User: The target is acylphosphatase from Roseobacteraceae.

Target sequence: MTRPIATEARIRGRVQGVAFRAWTQAQAEKQELRGWVTNNPDGSVSALFVGPKAIVDDMVAQLWGGPGAAVVEDVAAREVDIPAELPEVFMILR

Starting antibody Fv, numbered sequentially along each chain: VH: EVQLVESGGGLVQPGGSLRLSCAASGFTISSYNMHWVRQAPGKGLEWVAYIYLNLGFKSYADSVKGRFTISADTSKNTAYLQMNSLRAEDTAVYYCARNTWTLDHQDVYWGQGTLVTVSS VL: DIQMTQSPSSLSASVGDRVTITCRASQSVKDDLAWYQQKPGKAPKLLIYSASNLQSGVPSRFSGSRSGTDFTLTISSLQPEDFATYYCQQEYYDTPTFGQGTKVEIK

The predicted pose of the binder on its target:
Amino acid sequence: MTRPIATEARIRGRVQGVAFRAWTQAQAEKQELRGWVTNNPDGSVSALFVGPKAIVDDMVAQLWGGPGAAVVEDVAAREVDIPAELPEVFMILR
Amino acid sequence: EVQLVESGGGLVQPGGSLRLSCAASGFTISSYNMHWVRQAPGKGLEWVAYIYLNLGFKSYADSVKGRFTISADTSKNTAYLQMNSLRAEDTAVYYCARNTWTLDHQDVYWGQGTLVTVSS
Amino acid sequence: DIQMTQSPSSLSASVGDRVTITCRASQSVKDDLAWYQQKPGKAPKLLIYSASNLQSGVPSRFSGSRSGTDFTLTISSLQPEDFATYYCQQEYYDTPTFGQGTKVEIK
């Protein structure tokens, strides 16, 4: 039987200050995924995507493109347990 | 003990409607992926729909889209399958199932099934 | 919806035989394929998940493998309790389709 999954991703490159989080939120909302995206102090971006496995995999693949001003150098992703608490909508965290 | 009990099956005419129930005990249904699977007499298994209530995900097989609606009521710990515009090919035993998954383990629990007969 | 094609539709075998059932997906489903056993009048029983992982309590004579979009269930030495119908199911997409089934009968 199928089930929703959770995937945590870390995106490195020129990915802050280029509307990467807003772009990520827009794509995740279009695909009806739950989770969040945030900037890290080291200049990377972290995200969590929760939803159907094939859709989450497609979202992670899209991260390599990003918005036009971004230059994505690495996407590191791993499956995690679905968190006990999630935002009702896909959110940008501080 | 995990237990799933289907009810609401019966005889209905083509074009009619029927609502199936899957009463759950031993777990909270909103925290699991709940499925409906049907089997026509002498035929194979056909997946019908799932709901994961807490995450807000639903999906339907192409054969039932627009005619069937899956839902759940947490206060009654029960999943439902509303079947409208029924056809002869919808005749089957309908099972509900709970799918549980962790990163390295899967469990599937099944009900006993309820028979739906669509016949004029 | 993804098509899952099982082969053969039925087979006859004797106790002790090695039995092989195949399932082909119409497109990649990664390793996300399950095998179920069903006996008459009973709900299905999960045997294999994620293409090759044996479910707890399932005898080690059952095994699963994948080559691309082709999946195989093998029973290394058929036992009397293994006469049943076997189904594959893809679990990758959110429309988790079953194969049409393979009936294993006593020869």
């Amino acid at each position: 039987m199928t089930r929703p999954i959770a995937t945590e991703a870390r995106i490195r490159g020129r990915v802050q200050g280029v509307a990467f989080r807003a772009w990520t939120q827009a794509q995740a909302e279009k695909q009806e995924l739950r989770g969040w995206v945030t900037n890290n102090p080291d200049g990377s971006v972290s995200a969590l995507f929760v939803g159907p496995k094939a859709i989450v995999d497609d979202m992670v693949a899209q991260l390599w493109g990003g918005p036009g001003a971004a230059v994505v150098e690495d996407v590191a992703a791993r499956e995690v347990d679905i968190p006990a608490e999630l935002p009702e909508v896909f959110m940008i965290l501080r | 003990e995990v237990q799933l009990v289907e009810s609401g099956g019966g005889l209905v005419q083509p074009g009619g409607s029927l609502r199936l129930s899957c009463a759950a005990s031993g777990f909270t249904i909103s925290s699991y992926n709940m499925h409906w699977v049907r089997q026509a007499p002498g035929k194979g298994l056909e997946w019908v729909a799932y709901i994961y209530l807490n995450l807000g995900f639903k999906s339907y097989a192409d054969s039932v889209k627009g005619r069937f609606t899956i839902s759940a009521d947490t206060s009654k710990n029960t999943a439902y399958l509303q079947m409208n515009s029924l056809r002869a090919e919808d005749t089957a035993v309908y099972y509900c199932a709970r799918n549980t998954w962790t990163l390295d383990h899967q469990d599937v629990y099944w009900g006993q099934g309820t028979l739906v007969t669509v016949s004029s | 919806d993804i098509q899952m094609t099982q082969s053969p539709s039925s087979l006859s075998a004797s106790v002790g035989d090695r039995v092989t059932i195949t399932c082909r997906a119409s497109q990649s489903v990664k390793d996300d394929l399950a095998w179920y056993q069903q006996k008459p009048g009973k709900a299905p029983k999960l045997l294999i998940y994620s293409a090759s992982n044996l479910q707890s309590g399932v005898p080690s004579r059952f095994s699963g493998s994948r080559s691309g979009t082709d999946f195989t269930l093998t029973i290394s030495s058929l036992q009397p309790e293994d006469f049943a119908t076997y189904y594959c199911q893809q679990e990758y997409y959110d429309t988790p389709t079953f194969g049409q089934g393979t009936k294993v009968e006593i020869k």

All structures and changes in binding here are computational predictions, unconfirmed by measurement.

What happens with tyrosine in place of heavy Leu55 and asparagine in place of light Pro96?

Expert: The calculation has no preference, so the starting antibody remains the working design. Tyr55 trades packing on target Pro4 for Arg34 and Leu86, and hydrogen-bonds to Pro83's backbone. Asn96 loses proline's contact with target Thr2, perhaps offsetting any gain.

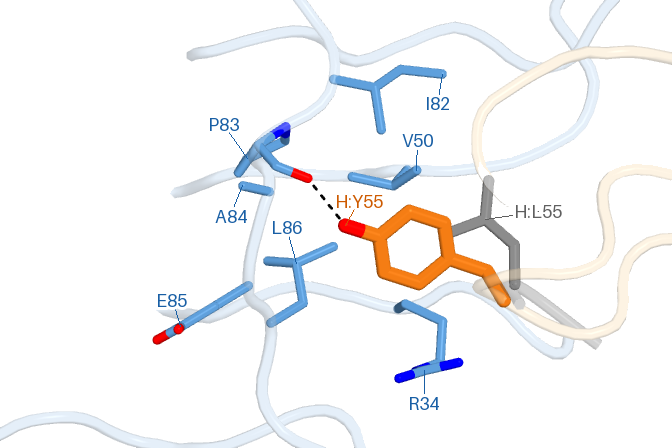
Tyrosine (orange) in place of heavy Leu55 (gray), with target residues including Arg34, Pro83 and Leu86 in blue. These views use one predicted model apiece and draw its polar contacts as dashes; some don't hold up in repeat predictions, and the text doesn't count them.

User: Arginine in place of heavy Tyr52 and isoleucine in place of heavy Leu55?

Expert: The calculation strongly disfavors this mutant. Both original residues pack against target Pro4, a nonpolar surface that may suit arginine poorly, but no reliable complex emerges to test that.

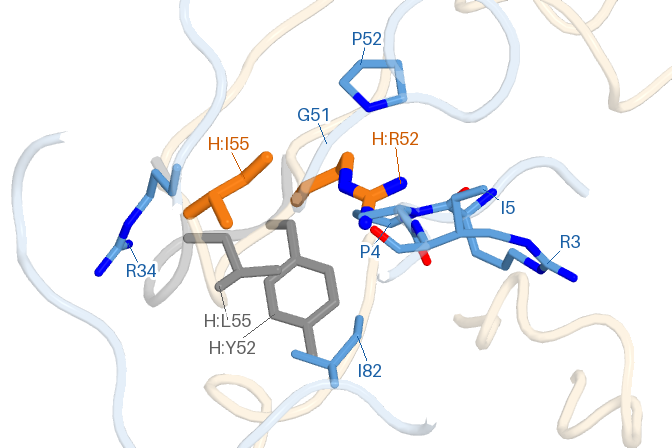
Heavy Arg52 and Ile55 overlaid on the earlier pose, near target Pro4 and Ile82.

User: Leucine in place of heavy Asn33 and isoleucine in place of heavy His35?

Expert: This pair is heavily disfavored. Both hydrogen bonds from these positions to target Thr2's backbone disappear. Leu33 only grazes the target and Ile35 packs on target Met1 alone, probably too little compensation.

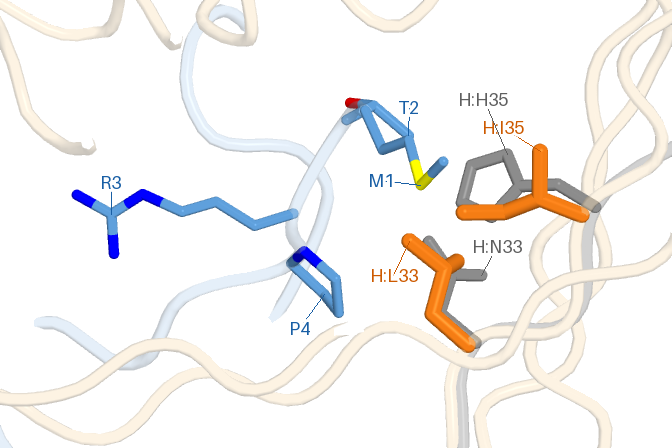
Heavy Leu33 and Ile35 beside target Met1, Thr2 and Pro4.

User: In the heavy chain, tyrosine in place of Asn33, arginine in place of Asn99 and methionine in place of Trp101?

Expert: The calculation is indifferent, and the working design stands. The pose shifts: Arg99 loses asparagine's hold on target Met1 and Thr2, while Tyr33 bonds to target Pro4's backbone and packs on Ile82. Met101 still touches target Arg3. Gains and losses appear to balance.

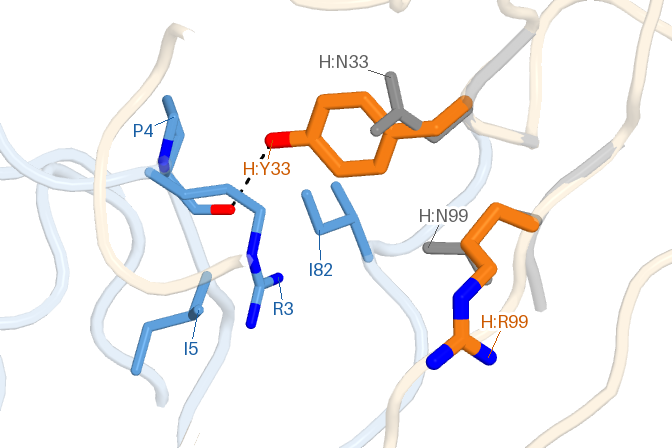
Heavy Tyr33 and Arg99 near target Pro4 and Ile82, with the old binder overlaid on the new pose.

User: Valine in place of heavy Asn54, leucine in place of heavy Phe57 and asparagine in place of light Lys30?

Expert: These swaps are strongly disfavored, leaving the binding mode uncertain. Asn54's backbone bonds to target Arg34, and Lys30 hardly reaches the target. Phe57 covers target Pro4, Val50, Gly51 and Pro52, so losing its broad ring is a plausible cause.

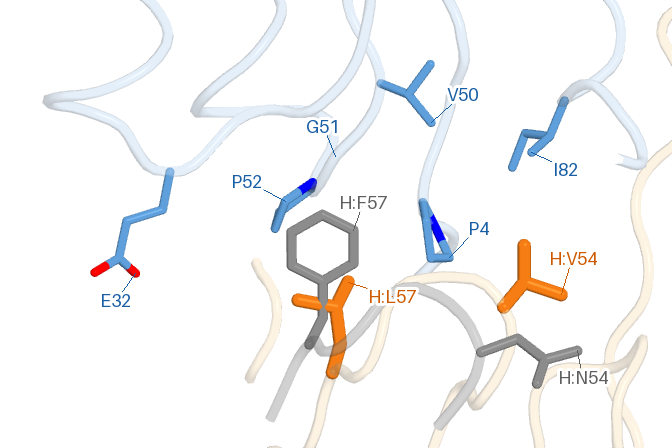
Heavy Val54 and Leu57 near target Pro4, Val50 and Pro52.

User: Serine in place of heavy Asn99 and tyrosine in place of light Asp94?

Expert: The calculation disfavors them sharply and finds no dependable pose. Serine may fall short of Asn99's backbone partners, target Met1 and Thr2, although the arginine mutant tolerates losing them. Tyrosine might instead crowd Asp94's neighbor, target Pro52.

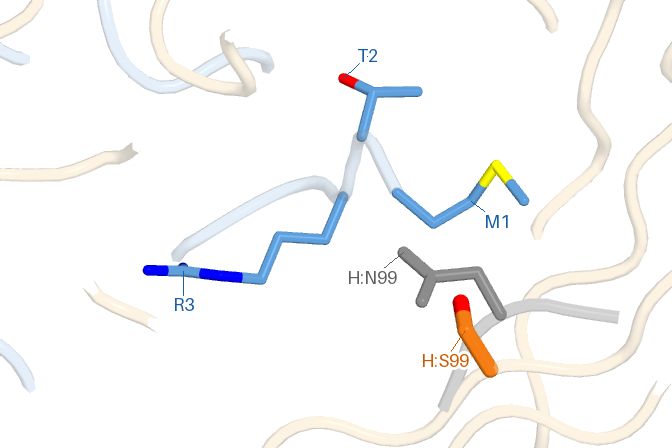
Serine in place of heavy Asn99, beside target Met1 and Thr2.

User: Isoleucine in place of heavy Leu103 and serine in place of light Asp32?

Expert: The result is neutral, and neither swap is kept. Isoleucine packs on target Glu79 and Val80 as leucine does. Serine replaces the salt bridge to target Lys53 with a hydrogen bond, suggesting that charge is dispensable here.

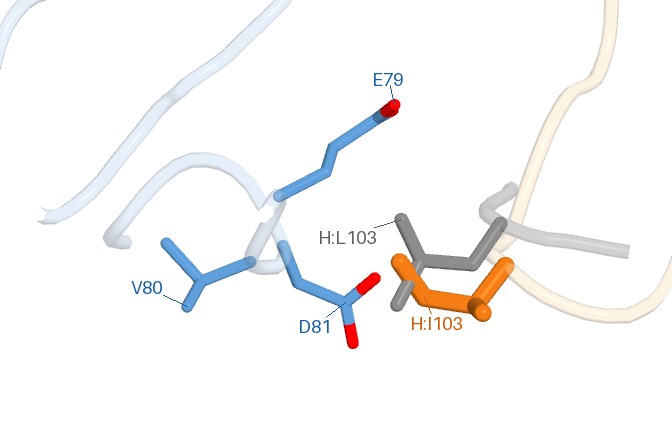
Isoleucine in place of heavy Leu103, against target Glu79 and Val80.

User: Glycine in place of heavy Asn54, isoleucine in place of light Gln89 and lysine in place of light Tyr93?

Expert: This mutant is strongly disfavored. Isoleucine cannot reproduce Gln89's hydrogen bond to target Met1, lysine removes a ring from target Ala54, and glycine may loosen the loop beside target Arg34. Without a trustworthy structure, the cause stays open.

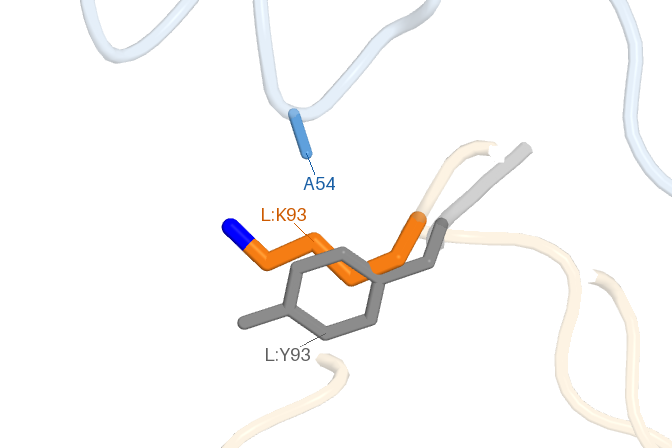
Lysine in place of light Tyr93, overlaid on the earlier pose near target Ala54.

User: Aspartate in place of heavy Asn99, and asparagine in place of both light Asp31 and Asp32?

Expert: The calculation disfavors this combination. Asp99 keeps asparagine's contacts and position 31 still makes none, but Asn32 leaves target Lys53 for the backbone of Arg3 and Pro4. The pose shifts, and heavy Asn33 and His35 release target Thr2's backbone, apparently a poor exchange.

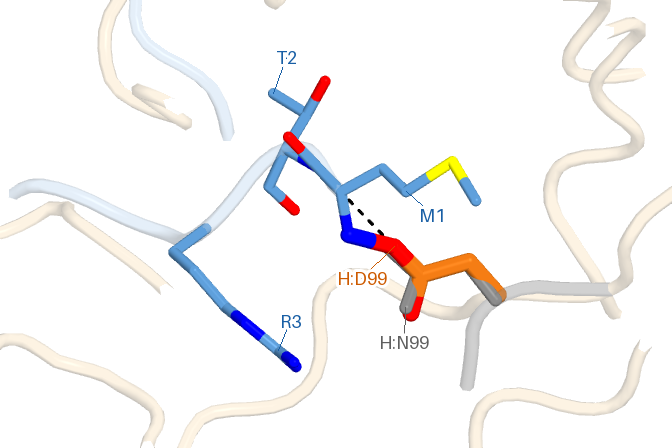
Aspartate in place of heavy Asn99 near target Met1 and Thr2, with the old binder overlaid on the new pose.

User: Leucine in place of light Asp94 and aspartate in place of light Pro96?

Expert: The pair is disfavored. Leu94 keeps target Pro52 and adds Thr2, but Asp96 loses Thr2, and heavy Leu55 slips off target Pro4 and Ile82. Since the mutant with neutral Asn96 holds level, an unpartnered charge may be the burden.

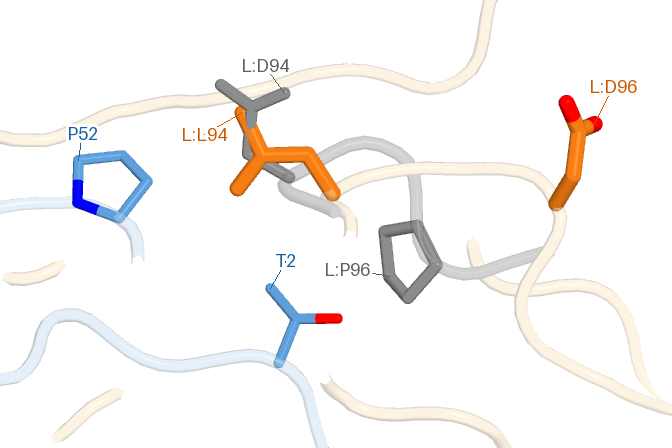
Light Leu94 and Asp96 near target Thr2 and Pro52.

User: In the heavy chain, isoleucine in place of Asn33, aspartate in place of Tyr52 and threonine in place of Lys58?

Expert: The calculation favors this mutant, which becomes the working design. Ile33 exchanges a hydrogen bond for packing on target Thr2 and Pro4, while heavy Trp101 picks up Thr2's backbone. Asp52 only brushes target Pro4, and position 58 remains out of contact. Isoleucine's packing may help, though no swap is isolated.

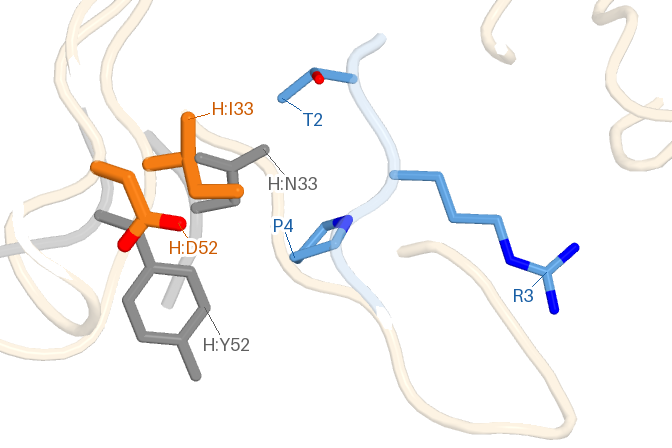
Heavy Ile33 and Asp52 beside target Thr2 and Pro4.

User: Staying in the heavy chain, valine in place of Ile33, tyrosine in place of Asp52 and methionine in place of Trp101?

Expert: All three carry forward, as the calculation favors them together. Val33 moves to target Arg3, Tyr52 again covers target Pro4, and Met101 leaves target Thr2 and Arg3 for Ile82. Heavy His35 regains its bond to target Thr2, and heavy Val37 its contact with Met1, suggesting a better-seated N-terminus.

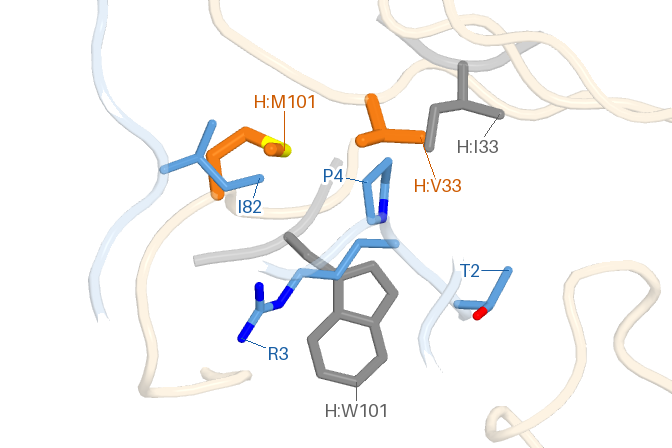
Heavy Val33 and Met101 near target Arg3 and Ile82.

User: Phenylalanine in place of heavy Leu55, asparagine in place of light Tyr92 and tyrosine in place of light Asp94?

Expert: The mutant is heavily disfavored, with no credible pose. Leu55 touches target Leu86, but an earlier mutant tolerates a ring there. Likelier culprits are losing Tyr92, which spans target Lys53, Ala54 and Asp57, or adding Tyr94 beside target Pro52 again.

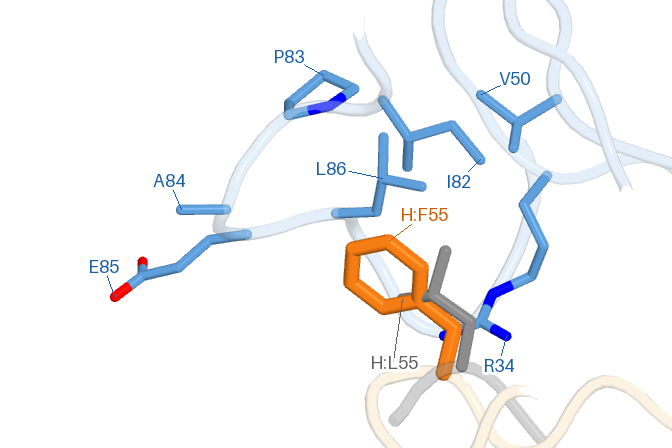
Phenylalanine in place of heavy Leu55, near target Arg34, Ile82 and Leu86.

User: Aspartate in place of each of heavy Leu103, light Lys30 and light Glu91?

Expert: The calculation strongly disfavors this, and placement is unreliable. Asp103 and Asp30 could be repelled by target Glu79 and Asp57, respectively. Asp91 may be too short to keep glutamate's packing on target Met1 and Thr2.

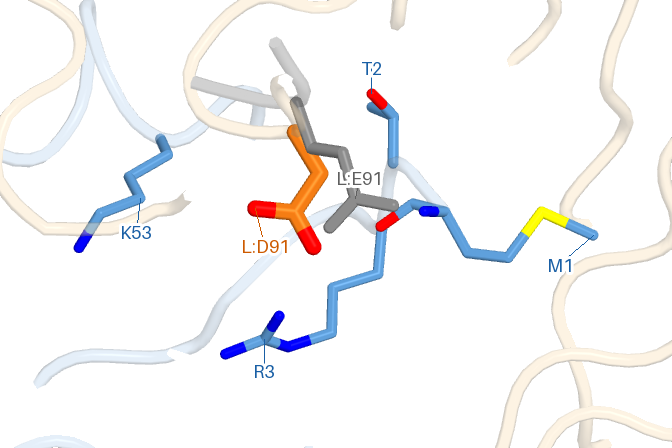
Aspartate in place of light Glu91, near target Met1, Thr2 and Lys53.

User: Tryptophan in place of heavy Tyr50, leucine in place of heavy Phe57 and phenylalanine in place of light Tyr92?

Expert: These are sharply disfavored, and no convincing complex forms. Tryptophan could crowd target Thr2 and Pro4, leucine offers less cover for target Val50 and Gly51, and phenylalanine lacks the hydroxyl for bonding to target Asp57. Any could contribute.

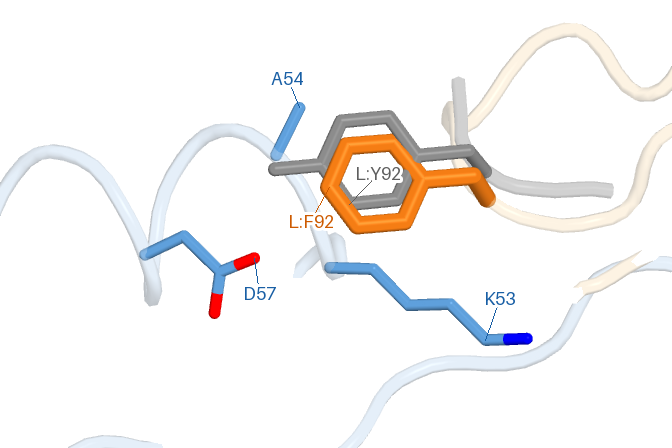
Phenylalanine in place of light Tyr92, overlaid on the earlier pose near target Lys53, Ala54 and Asp57.

User: Asparagine in place of heavy Val33 and valine in place of heavy Thr100?

Expert: The calculation strongly disfavors the pair. Asn33 keeps target Arg3 and adds a bond to Thr2, while Val100 loses threonine's faint touch on Arg3. Heavy Met101 and Leu103 lose contacts with target Ile82 and Asp81, hinting at a disturbed CDR-H3, but the contacts hardly explain so large a drop.

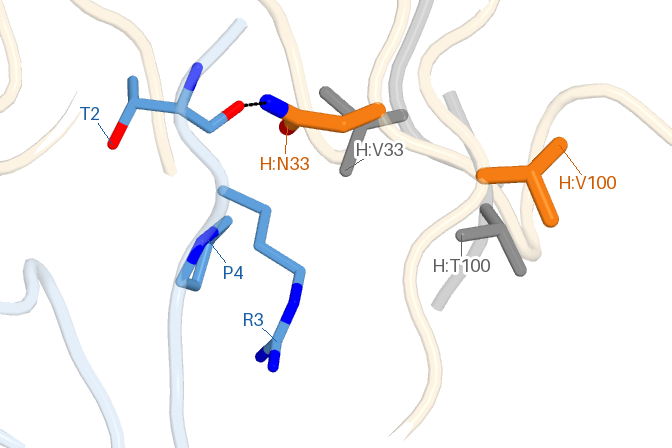
Heavy Asn33 and Val100 near target Thr2 and Arg3.

User: Tyrosine in place of light Glu91 and alanine in place of light Pro96?

Expert: Favored by the calculation, this becomes the working design. Tyr91 gives up hydrogen bonds to target Met1 and Lys53 but still packs on Met1 and Thr2, as Ala96 does on Thr2. Heavy Thr100 gains a backbone bond to target Arg3. An uncharged ring may suit the methionine better, though alanine could share the credit.

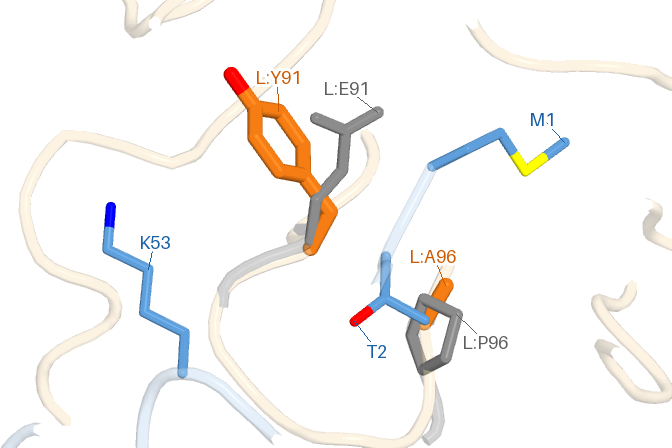
Light Tyr91 and Ala96 beside target Met1 and Thr2.

User: Which design is best overall, and what does this target want?

Expert: That mutant is best, strongly favored over the start, with a confidently predicted interface. It carries heavy Val33, Thr58 and Met101, and light Tyr91 and Ala96.

Final sequence: VH: EVQLVESGGGLVQPGGSLRLSCAASGFTISSYVMHWVRQAPGKGLEWVAYIYLNLGFTSYADSVKGRFTISADTSKNTAYLQMNSLRAEDTAVYYCARNTMTLDHQDVYWGQGTLVTVSS VL: DIQMTQSPSSLSASVGDRVTITCRASQSVKDDLAWYQQKPGKAPKLLIYSASNLQSGVPSRFSGSRSGTDFTLTISSLQPEDFATYYCQQYYYDTATFGQGTKVEIK

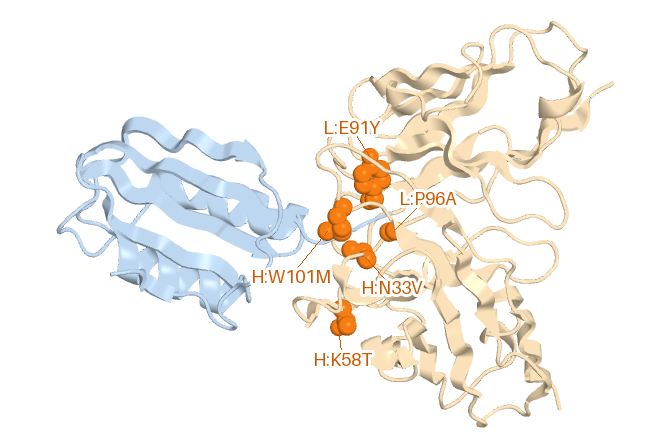
The final complex, with the target pale blue, the binder pale orange and side chains differing from the start as orange spheres.

The predictions favor enclosing the target's N-terminus between the chains. Heavy Val37, Val108 and Trp110 and light Tyr91 give target Met1 a hydrophobic pocket. Polar heavy His35, Asn99 and Gln106 and light Gln89 bond to the backbone of target Met1 or Thr2.

Around that anchor, they favor aromatic heavy Tyr50, Tyr52 and Phe57 over target Pro4, and light Tyr92 against the helix bearing target Asp57. Nonpolar side chains suit heavy 33, 101 and 103 and light 96, while light 32 can meet target Lys53 with aspartate or serine.

They disfavor mutants that replace heavy Phe57 or light Tyr92, enlarge light Asp94, or put aspartate at heavy 103 or light 96. Because every mutant combines swaps, these single-position lessons remain inferences.